Nanobody mutations at a mixed polar and nonpolar site on a DUF2294 protein

The site considered here, on a DUF2294 domain-containing protein from Cyanophyceae, mixes two kinds of chemistry. Nonpolar side chains from its helices and loops lie among glutamates, glutamines and an arginine. A binder has to cover the nonpolar surface without stripping water from polar groups and leaving them unpartnered. Every structure and every judgment about binding below is a computational prediction, not a measurement.

The target sequence, which may be one domain of the full protein: MVAEPTRGQLERALGQRIQTIFRDRIGQRPAKAVCQMFDESLTIVLEDTTSPAERTLIDSGKTEIAKQLRLHLQESIKDALKVEIAQIVEQEVLAVLVDADLDSGYASVTAILQAPPSVRDPQSIPKLKRDRLEGASEPSFD

The starting nanobody (VHH): QVQLQESGGGLVQPGGSLRLSCAASGTAVGSHGMGWYRQAPGKERELVASILRDGKTKYAESVEGRFTISRDNVKNTLYLQMNSLKPEDTAMYYCRDIFYGSWGQGTQVTVSS

Here is the predicted structure of the unmutated complex.
């Protein structure tokens, strides 16, 4: 019998893969990568993502150039992010969003999936409340 | 620690067949997605075929109908049956554990008359 991964196993695999992609494509391996899944989406928060080249530009007073460099690098890797994430979660990725704050070194990657990933513990993935918003049920304020 | 060892490559004439094997250790070939990739000289490594945990397969358009990916969970081995080989199939072929991102060392396939 082929066992599905747990949510935690998927999140660790995604975090590690995104760290590798950042090392290889952005030029800096993030010190941490924390992935969380929510319904049909996932978000990976990355720490310490500012590359030595970007840091050199910032230290030289050329922060806007560093920001433009990062923007172009992030756009250039979106297809690779889509492919690698889709392969790990075994779901189609409809969109990937990437942004970074070079001063703090934080970056985020958000992927929108066609369907929730198949996991052994599906109840561990929080559900997006789309049906409640669209169906006009009540918001929960408890 | 995942280790993947490919074998079965070689020289073959156009229209011929080869069967590639990938012996795995440190991972079960049935536990998550596995794939075969290839890299021709001067080109990027490309996906040739993958098999998901649930047994679904996907193929590159250029090989669909000619190649078949399969696995043997008892032998812990991934296979690629390559039929109707063409010169453009010439490449180094790699086995990959897609979930962990591990690669084998590759086996060369050369198709020429």
């Amino acid at each position: 019998m082929v066992a599905e991964p747990t949510r935690g196993q998927l999140e660790r695999a995604l975090g590690q893969r995104i760290q590798t992609i950042f090392r290889d494509r952005i030029g800096q391996r993030p010190a941490k990568a924390v992935c969380q899944m929510f319904d049909e989406s996932l978000t990976i928060v990355l720490e310490d993502t500012t590359s030595p080249a970007e840091r050199t530009l910032i230290d030289s007073g050329k922060t806007e150039i560093a920001k433009q460099l990062r923007l172009h690098l992030q756009e250039s890797i979106k297809d690779a992010l889509k492919v690698e994430i889709a392969q790990i979660v075994e779901q189609e990725v409809l969109a990937v969003l990437v942004d970074a704050d070079l001063d703090s070194g934080y970056a985020s990657v958000t992927a929108i999936l066609q369907a929730p990933p198949s996991v052994r513990d599906p109840q561990s993935i929080p559900k997006l409340k789309r049906d409640r918003l669209e169906g006009a049920s009540e918001p929960s304020f408890d | 620690q995942v280790q993947l060892q490919e074998s079965g490559g070689g020289l073959v004439q156009p229209g011929g067949s080869l069967r590639l094997s990938c012996a795995a250790s440190g991972t079960a070939v049935g536990s998550h997605g596995m794939g075969w990739y290839r890299q021709a000289p001067g080109k990027e490594r490309e996906l040739v075929a993958s098999i998901l945990r649930d047994g679904k397969t996907k193929y590159a358009e250029s090989v669909e109908g000619r190649f078949t990916i399969s696995r043997d969970n008892v032998k812990n081995t991934l296979y690629l049956q390559m039929n109707s080989l063409k010169p453009e199939d010439t490449a180094m072929y790699y086995c990959r554990d897609i979930f962990y991102g591990s690669w084998g060392q590759g086996t060369q396939v050369t198709v020429s008359s």

Residues are numbered sequentially along each chain, not by an antibody scheme. In the starting model, the nanobody's CDR3 lies against the target's helical residues Leu10, Ala13, Arg17, Glu84, Gln87 and Ile88. CDR1 and CDR2 face target loops bearing Val2, Glu4 and Glu90, and framework Tyr37 hydrogen-bonds to the target's Gln87. Each trial makes a mutation in the parent, meaning the best design so far, and is compared with it.

Trial 1. F99Y, in CDR3, comes out far behind in the prediction. The parent's Phe99 rests against the target's Pro5, Leu10, Ala13 and Ile88, while its backbone hydrogen-bonds to the target's Arg17. The variant cannot be placed reliably, so its contacts are unknown. Tyrosine adds only a hydroxyl, which probably finds neither room nor a partner in this nonpolar patch.

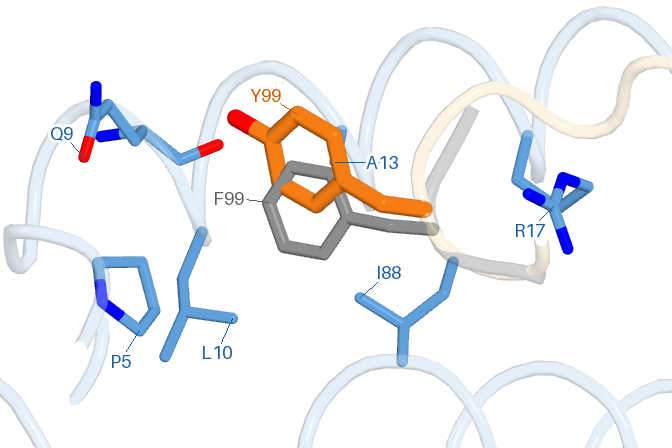
F99Y laid onto the parent's pose near target Pro5, Leu10, Ala13 and Ile88, with the old side chain gray, the new one orange and target residues blue. Dashes in these pictures mark polar contacts in a single prediction; the text goes by what most predictions agree on, which may be fewer bonds.

Trial 2. With S31M, in CDR1, predicted affinity is lower. The binder's Ser31 only grazes the target's Val2 and Ala3, and the methionine variant has no dependable pose. A longer nonpolar chain might disturb the loop, but such light starting contacts do not explain the loss.

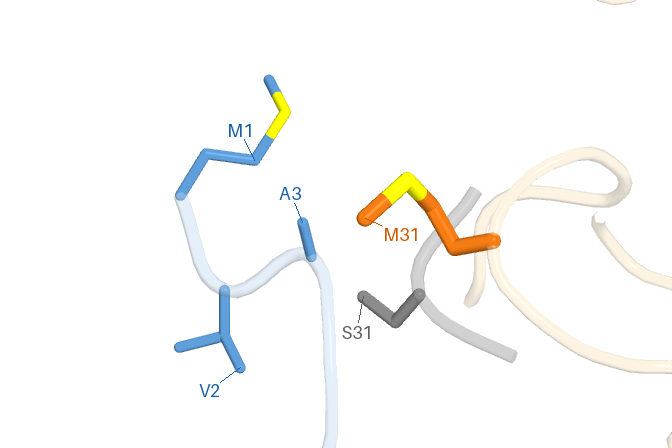
S31M beside target Met1, Val2 and Ala3.

Trial 3. R96L, at the base of CDR3, comes out behind in the prediction. The binder's Arg96 forms a salt bridge with the target's Glu84 but also sits near the like charge of the target's Arg17. Leucine removes both the attraction and the repulsion, and the docking becomes uncertain. The salt bridge appears to be worth more than the repulsion costs.

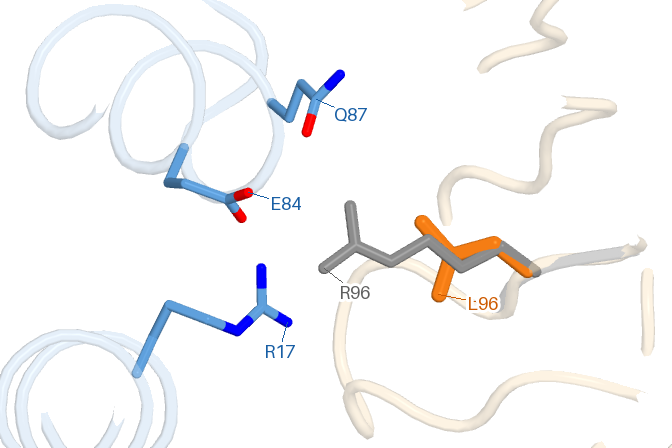
R96L laid onto the parent's pose, with target Arg17, Glu84 and Gln87.

Trial 4. For R53K, in CDR2, predicted affinity is much lower. The binder's Arg53 lies along the target's Val2 and Glu4 and makes a salt bridge with the target's Glu90. Lysine keeps the charge, yet the model finds no trustworthy placement. Charge alone is evidently insufficient, and arginine's reach or its broad, flat end may be what matters.

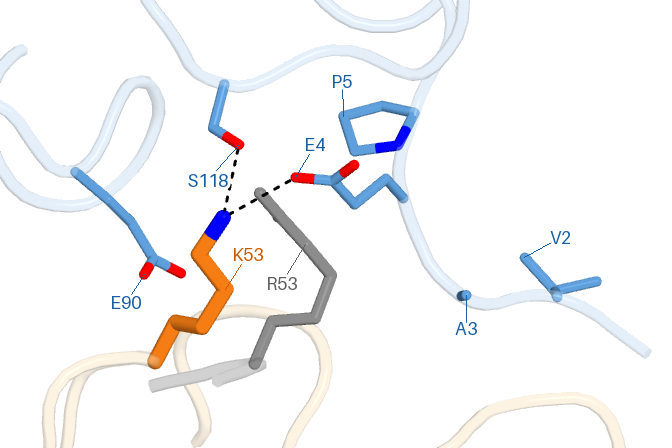
R53K among target Val2, Glu4 and Glu90.

Trial 5. F99L comes out ahead in the prediction. Leu99 keeps the backbone hydrogen bond to the target's Arg17 and the packing against Leu10 and Ala13, but gives up Pro5 and Ile88. The binder's Arg53 also loses touch with the target's Val2. These losses do not account for a gain, though a smaller nonpolar side chain may sit here with less strain than a ring. F99L is carried forward.

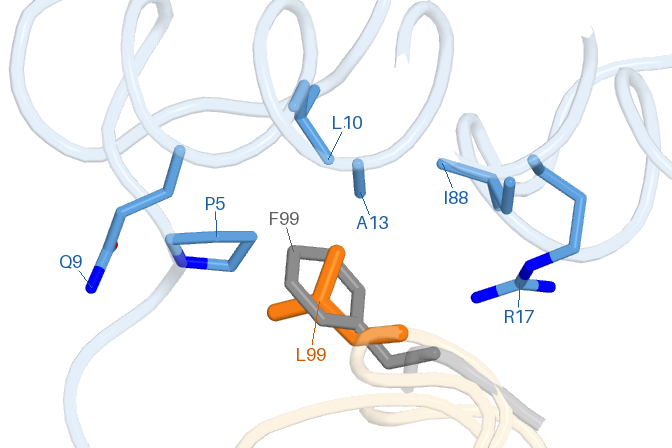
F99L with target Pro5, Leu10, Ala13, Arg17 and Ile88.

Trial 6. I98T, next door in CDR3, falls far behind in the prediction. The parent's Ile98 leans on the target's Gln87 and hydrogen-bonds to the target's Arg17 through its backbone. With threonine, no reliable complex emerges. Both residues branch at the beta carbon, so the likely cause is lost nonpolar bulk, the added hydroxyl, or both.

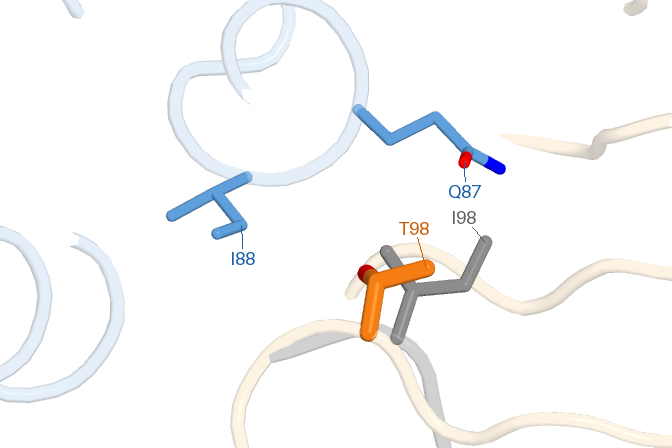
I98T beside target Gln87 and Ile88.

Trial 7. Y100F, also in CDR3, leaves predicted affinity about the same. The binder's Tyr100 hydrogen-bonds to the target's Gln9, whereas phenylalanine merely brushes Gln9 and Arg17. The bond seems to add little, as is common when water can take the place of either partner. The parent keeps its tyrosine.

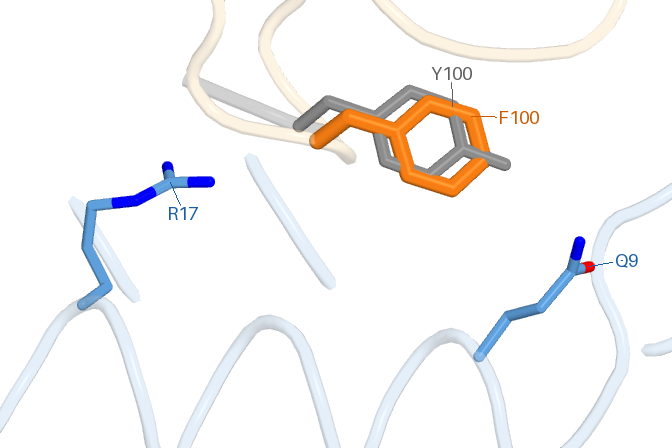
Y100F near target Gln9 and Arg17.

Trial 8. With L52F, in CDR2, predicted affinity is higher. Leu52 contacts the target's Glu90, and the ring of Phe52 reaches Gln87 as well. The binder's Leu47 now also touches that glutamine, and Ser50 replaces Tyr37 as its hydrogen-bond partner, while Leu99 draws away from the target's Ala13. The broader ring plausibly covers these polar side chains better, although the surrounding shifts may contribute. The parent becomes L52F/F99L.

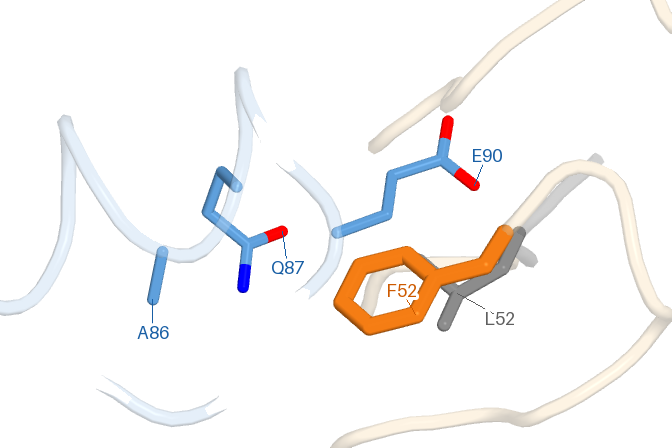
L52F with target Ala86, Gln87 and Glu90.

Trial 9. Y100F, made on this new parent, again comes out level in the prediction. The hydrogen bond to the target's Gln9 gives way to glancing contact with Gln9 and Arg17, and the binder's Leu99 now packs against Gln9. The hydroxyl looks dispensable in both backgrounds, but removing it brings no benefit, so Tyr100 stays.

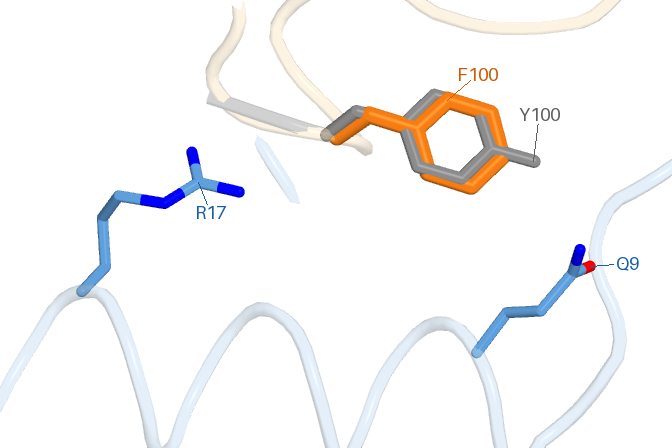
Y100F on the L52F/F99L parent, near target Gln9 and Arg17.

Trial 10. R53F makes no appreciable difference to predicted affinity. In this parent, Arg53 packs against and forms a salt bridge with the target's Glu4, and its backbone hydrogen-bonds to the target's Glu90. Phe53 loses the salt bridge, keeps the other interactions and adds the target's Ala3, while the binder's His32 and Leu99 move against the target's Pro5. Packing seems able to replace charge here. Together with the lysine result, obtained on an earlier parent, this hints that a flat side chain suits the position. Arg53 is retained.

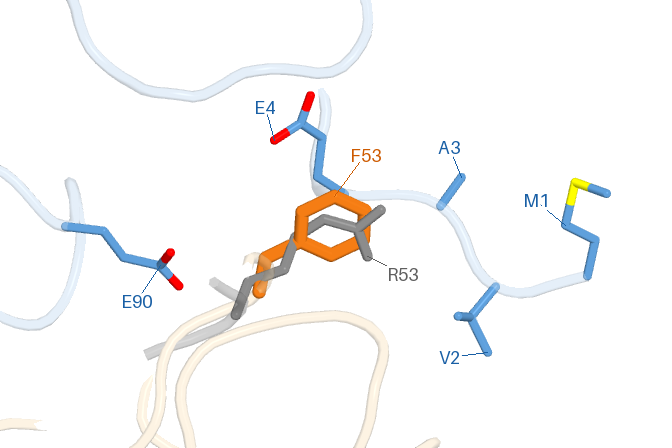
R53F beside target Ala3, Glu4 and Glu90.

Trial 11. I98F moves ahead of the parent in the prediction. Phe98 preserves the backbone bond to the target's Arg17 and the contact with Gln87, but not the contact that Ile98 makes with Ile88 in this parent. The binder's Tyr37 regains its hydrogen bond to the target's Gln87 as Leu47, Ser50 and Phe52 withdraw from it, and Leu99 reaches the target's Pro5. An aromatic face may suit the flat glutamine amide better than an aliphatic chain does. The parent is now L52F/I98F/F99L.

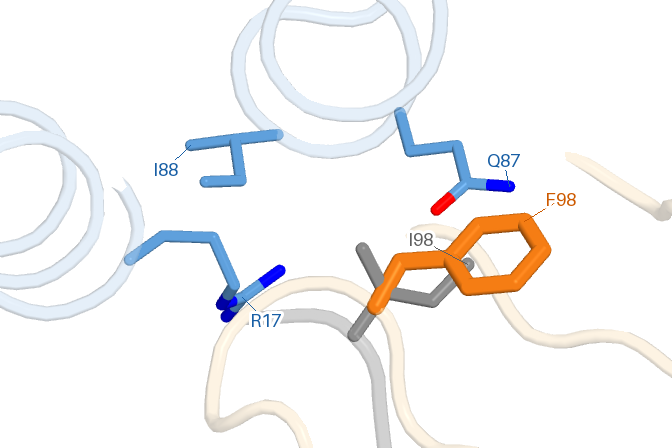
I98F with target Arg17, Gln87 and Ile88.

Trial 12. For L99V, predicted affinity is far lower. Val99 still touches the target's Leu10 and keeps the backbone bond to Arg17, but it leaves Pro5, which the binder's His32 now contacts. That alone is unlikely to explain the drop, since Leu99 came out ahead in trial 5 without touching Pro5. Valine may be too short to fill the patch, or its beta branch may fit the loop poorly.

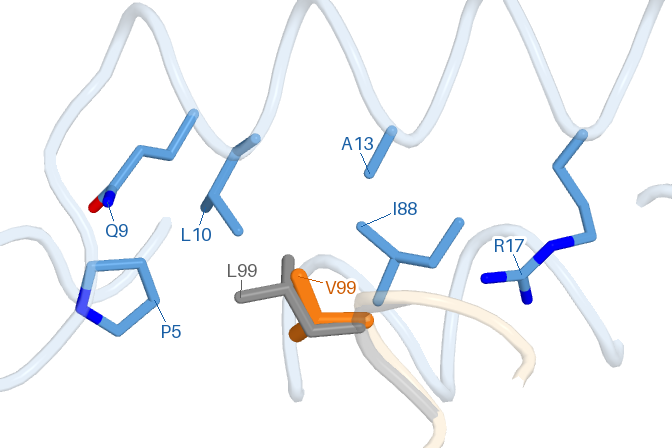
L99V with target Pro5, Leu10 and Arg17.

Trial 13. F98W comes out about even with the parent in the prediction. Like phenylalanine, tryptophan lies against the target's Gln87 and keeps the backbone bond to Arg17. There appears to be room for the larger ring system, but it finds no new partner, and Phe98 remains.

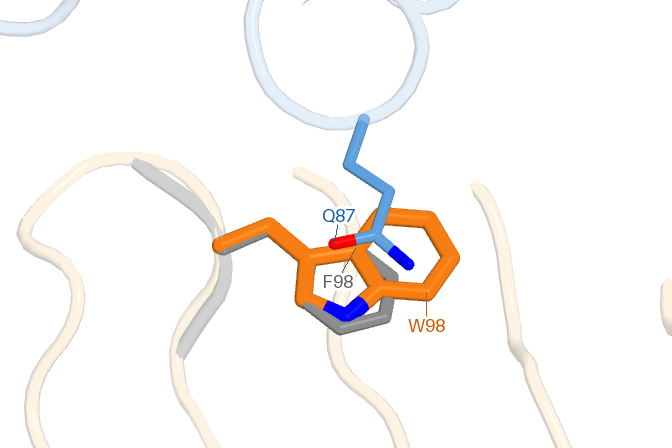
F98W beside target Gln87.

Trial 14. With F98M, predicted affinity is lower. Met98 contacts the same target residues, Arg17 and Gln87. Around that glutamine, the binder's Tyr37 loses its hydrogen bond, while Ser50 and Phe52 return, much as with Ile98. Across the variants at position 98, rings fare best and threonine poorly, which suggests a preference for broad, rigid, nonpolar surface.

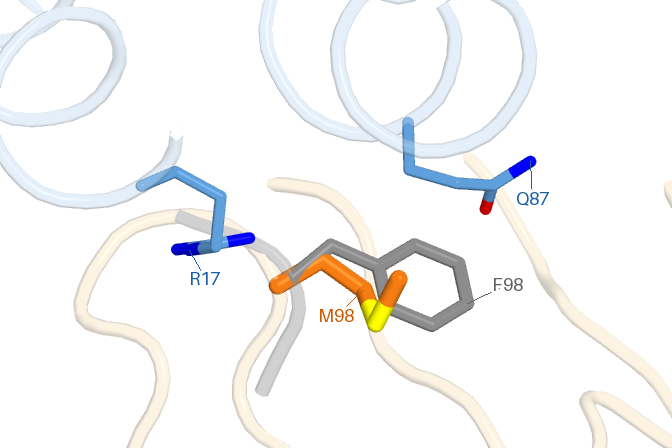
F98M with target Arg17 and Gln87.

Trial 15. G30A, in CDR1, is neutral in the prediction and is not kept. Both glycine and alanine only skim the target's Val2. The loop seems to accept a methyl group without gaining anything from it.

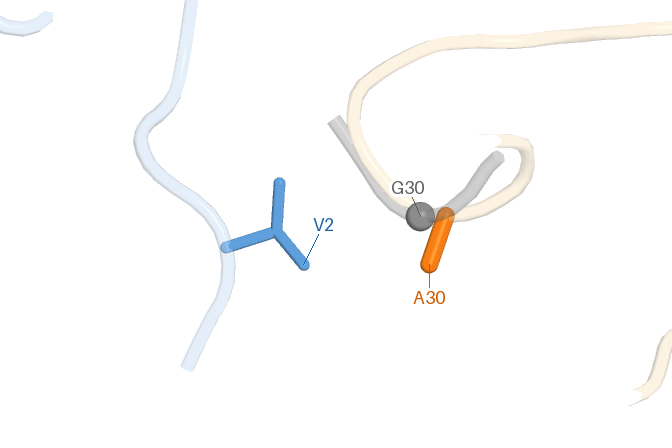
G30A near target Val2.

Trial 16. D54A, in CDR2, leaves predicted affinity essentially unchanged. The binder's Asp54 has only marginal contact with the target's Glu90, as does alanine. Removing a negative charge near a glutamate might be expected to help, but any repulsion is apparently weak. Asp54 stays.

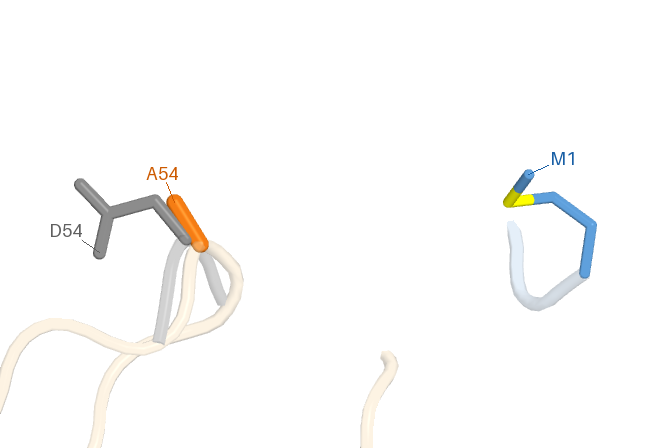
D54A near target Met1.

Trial 17. G30N finishes level with the parent in the prediction. Asparagine makes real contact with the target's Val2, which glycine hardly reaches. The target's N-terminus may be too mobile for that contact to count for much, and Gly30 is kept.

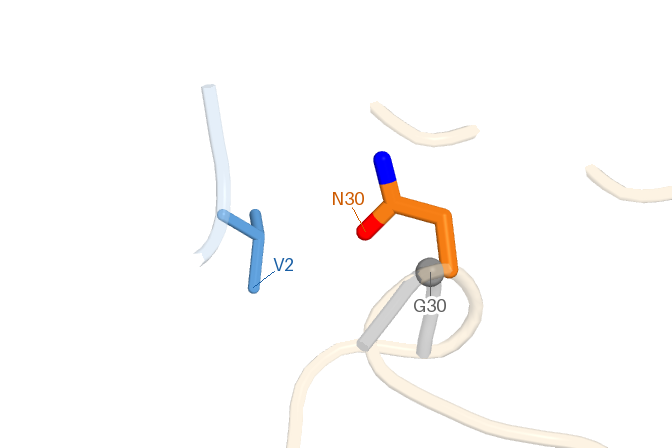
G30N beside target Val2.

Trial 18. D54R comes out behind in the prediction. The binder's Arg54 exchanges the aspartate's faint contact with the target's Glu90 for a hydrogen bond to the target's Ser118, so the contacts do not explain the decline. Since alanine is tolerated, the cost probably comes from the arginine itself, perhaps its bulk or its charge next to the binder's Arg53.

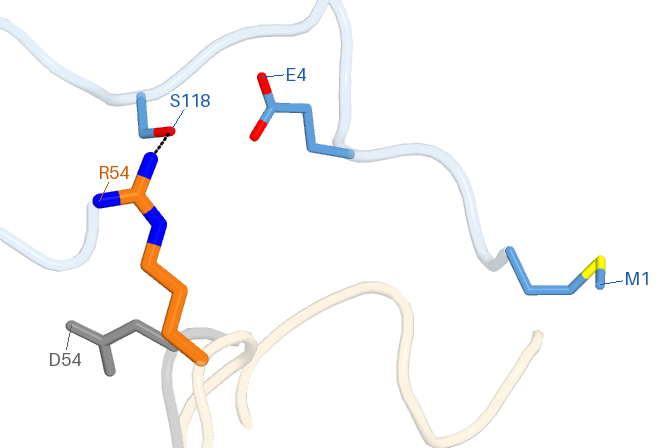
D54R with target Met1, Glu4 and Ser118.

The best design overall is L52F/I98F/F99L, which comes out far ahead of the starting nanobody in the prediction and has a confidently modelled interface.

Its sequence: QVQLQESGGGLVQPGGSLRLSCAASGTAVGSHGMGWYRQAPGKERELVASIFRDGKTKYAESVEGRFTISRDNVKNTLYLQMNSLKPEDTAMYYCRDFLYGSWGQGTQVTVSS

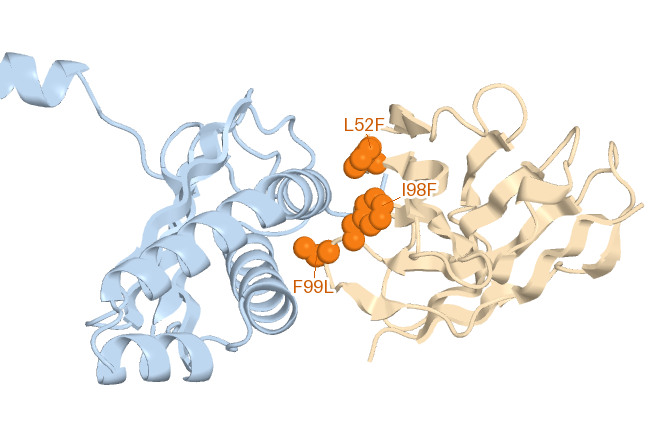
The final complex, with the target pale blue, the binder pale orange and the side chains that differ from the start shown as orange spheres.

The predictions favor a binder whose CDR3 fits the target's helices closely. The backbone at binder positions 98 and 99 hydrogen-bonds to the target's Arg17. Position 99 does best with leucine against the target's Pro5 and Leu10, and position 98 with phenylalanine or tryptophan against the target's Gln87, which also bonds to the binder's Tyr37. Arginine at 96 supplies the salt bridge to the target's Glu84.

On the loop side, the models favor phenylalanine at binder position 52 against the target's Glu90, which is also held by the backbone of the binder's Gly33 and Arg53. Position 53 accepts arginine or phenylalanine alongside the target's Glu4. The Tyr100 hydroxyl, glycine at 30 and the charge at 54 matter little. The predictions argue against tyrosine or valine at 99, threonine or methionine at 98, leucine at 96, lysine at 53, methionine at 31 and arginine at 54. At this site, side-chain shape appears to count for more than simply adding contacts.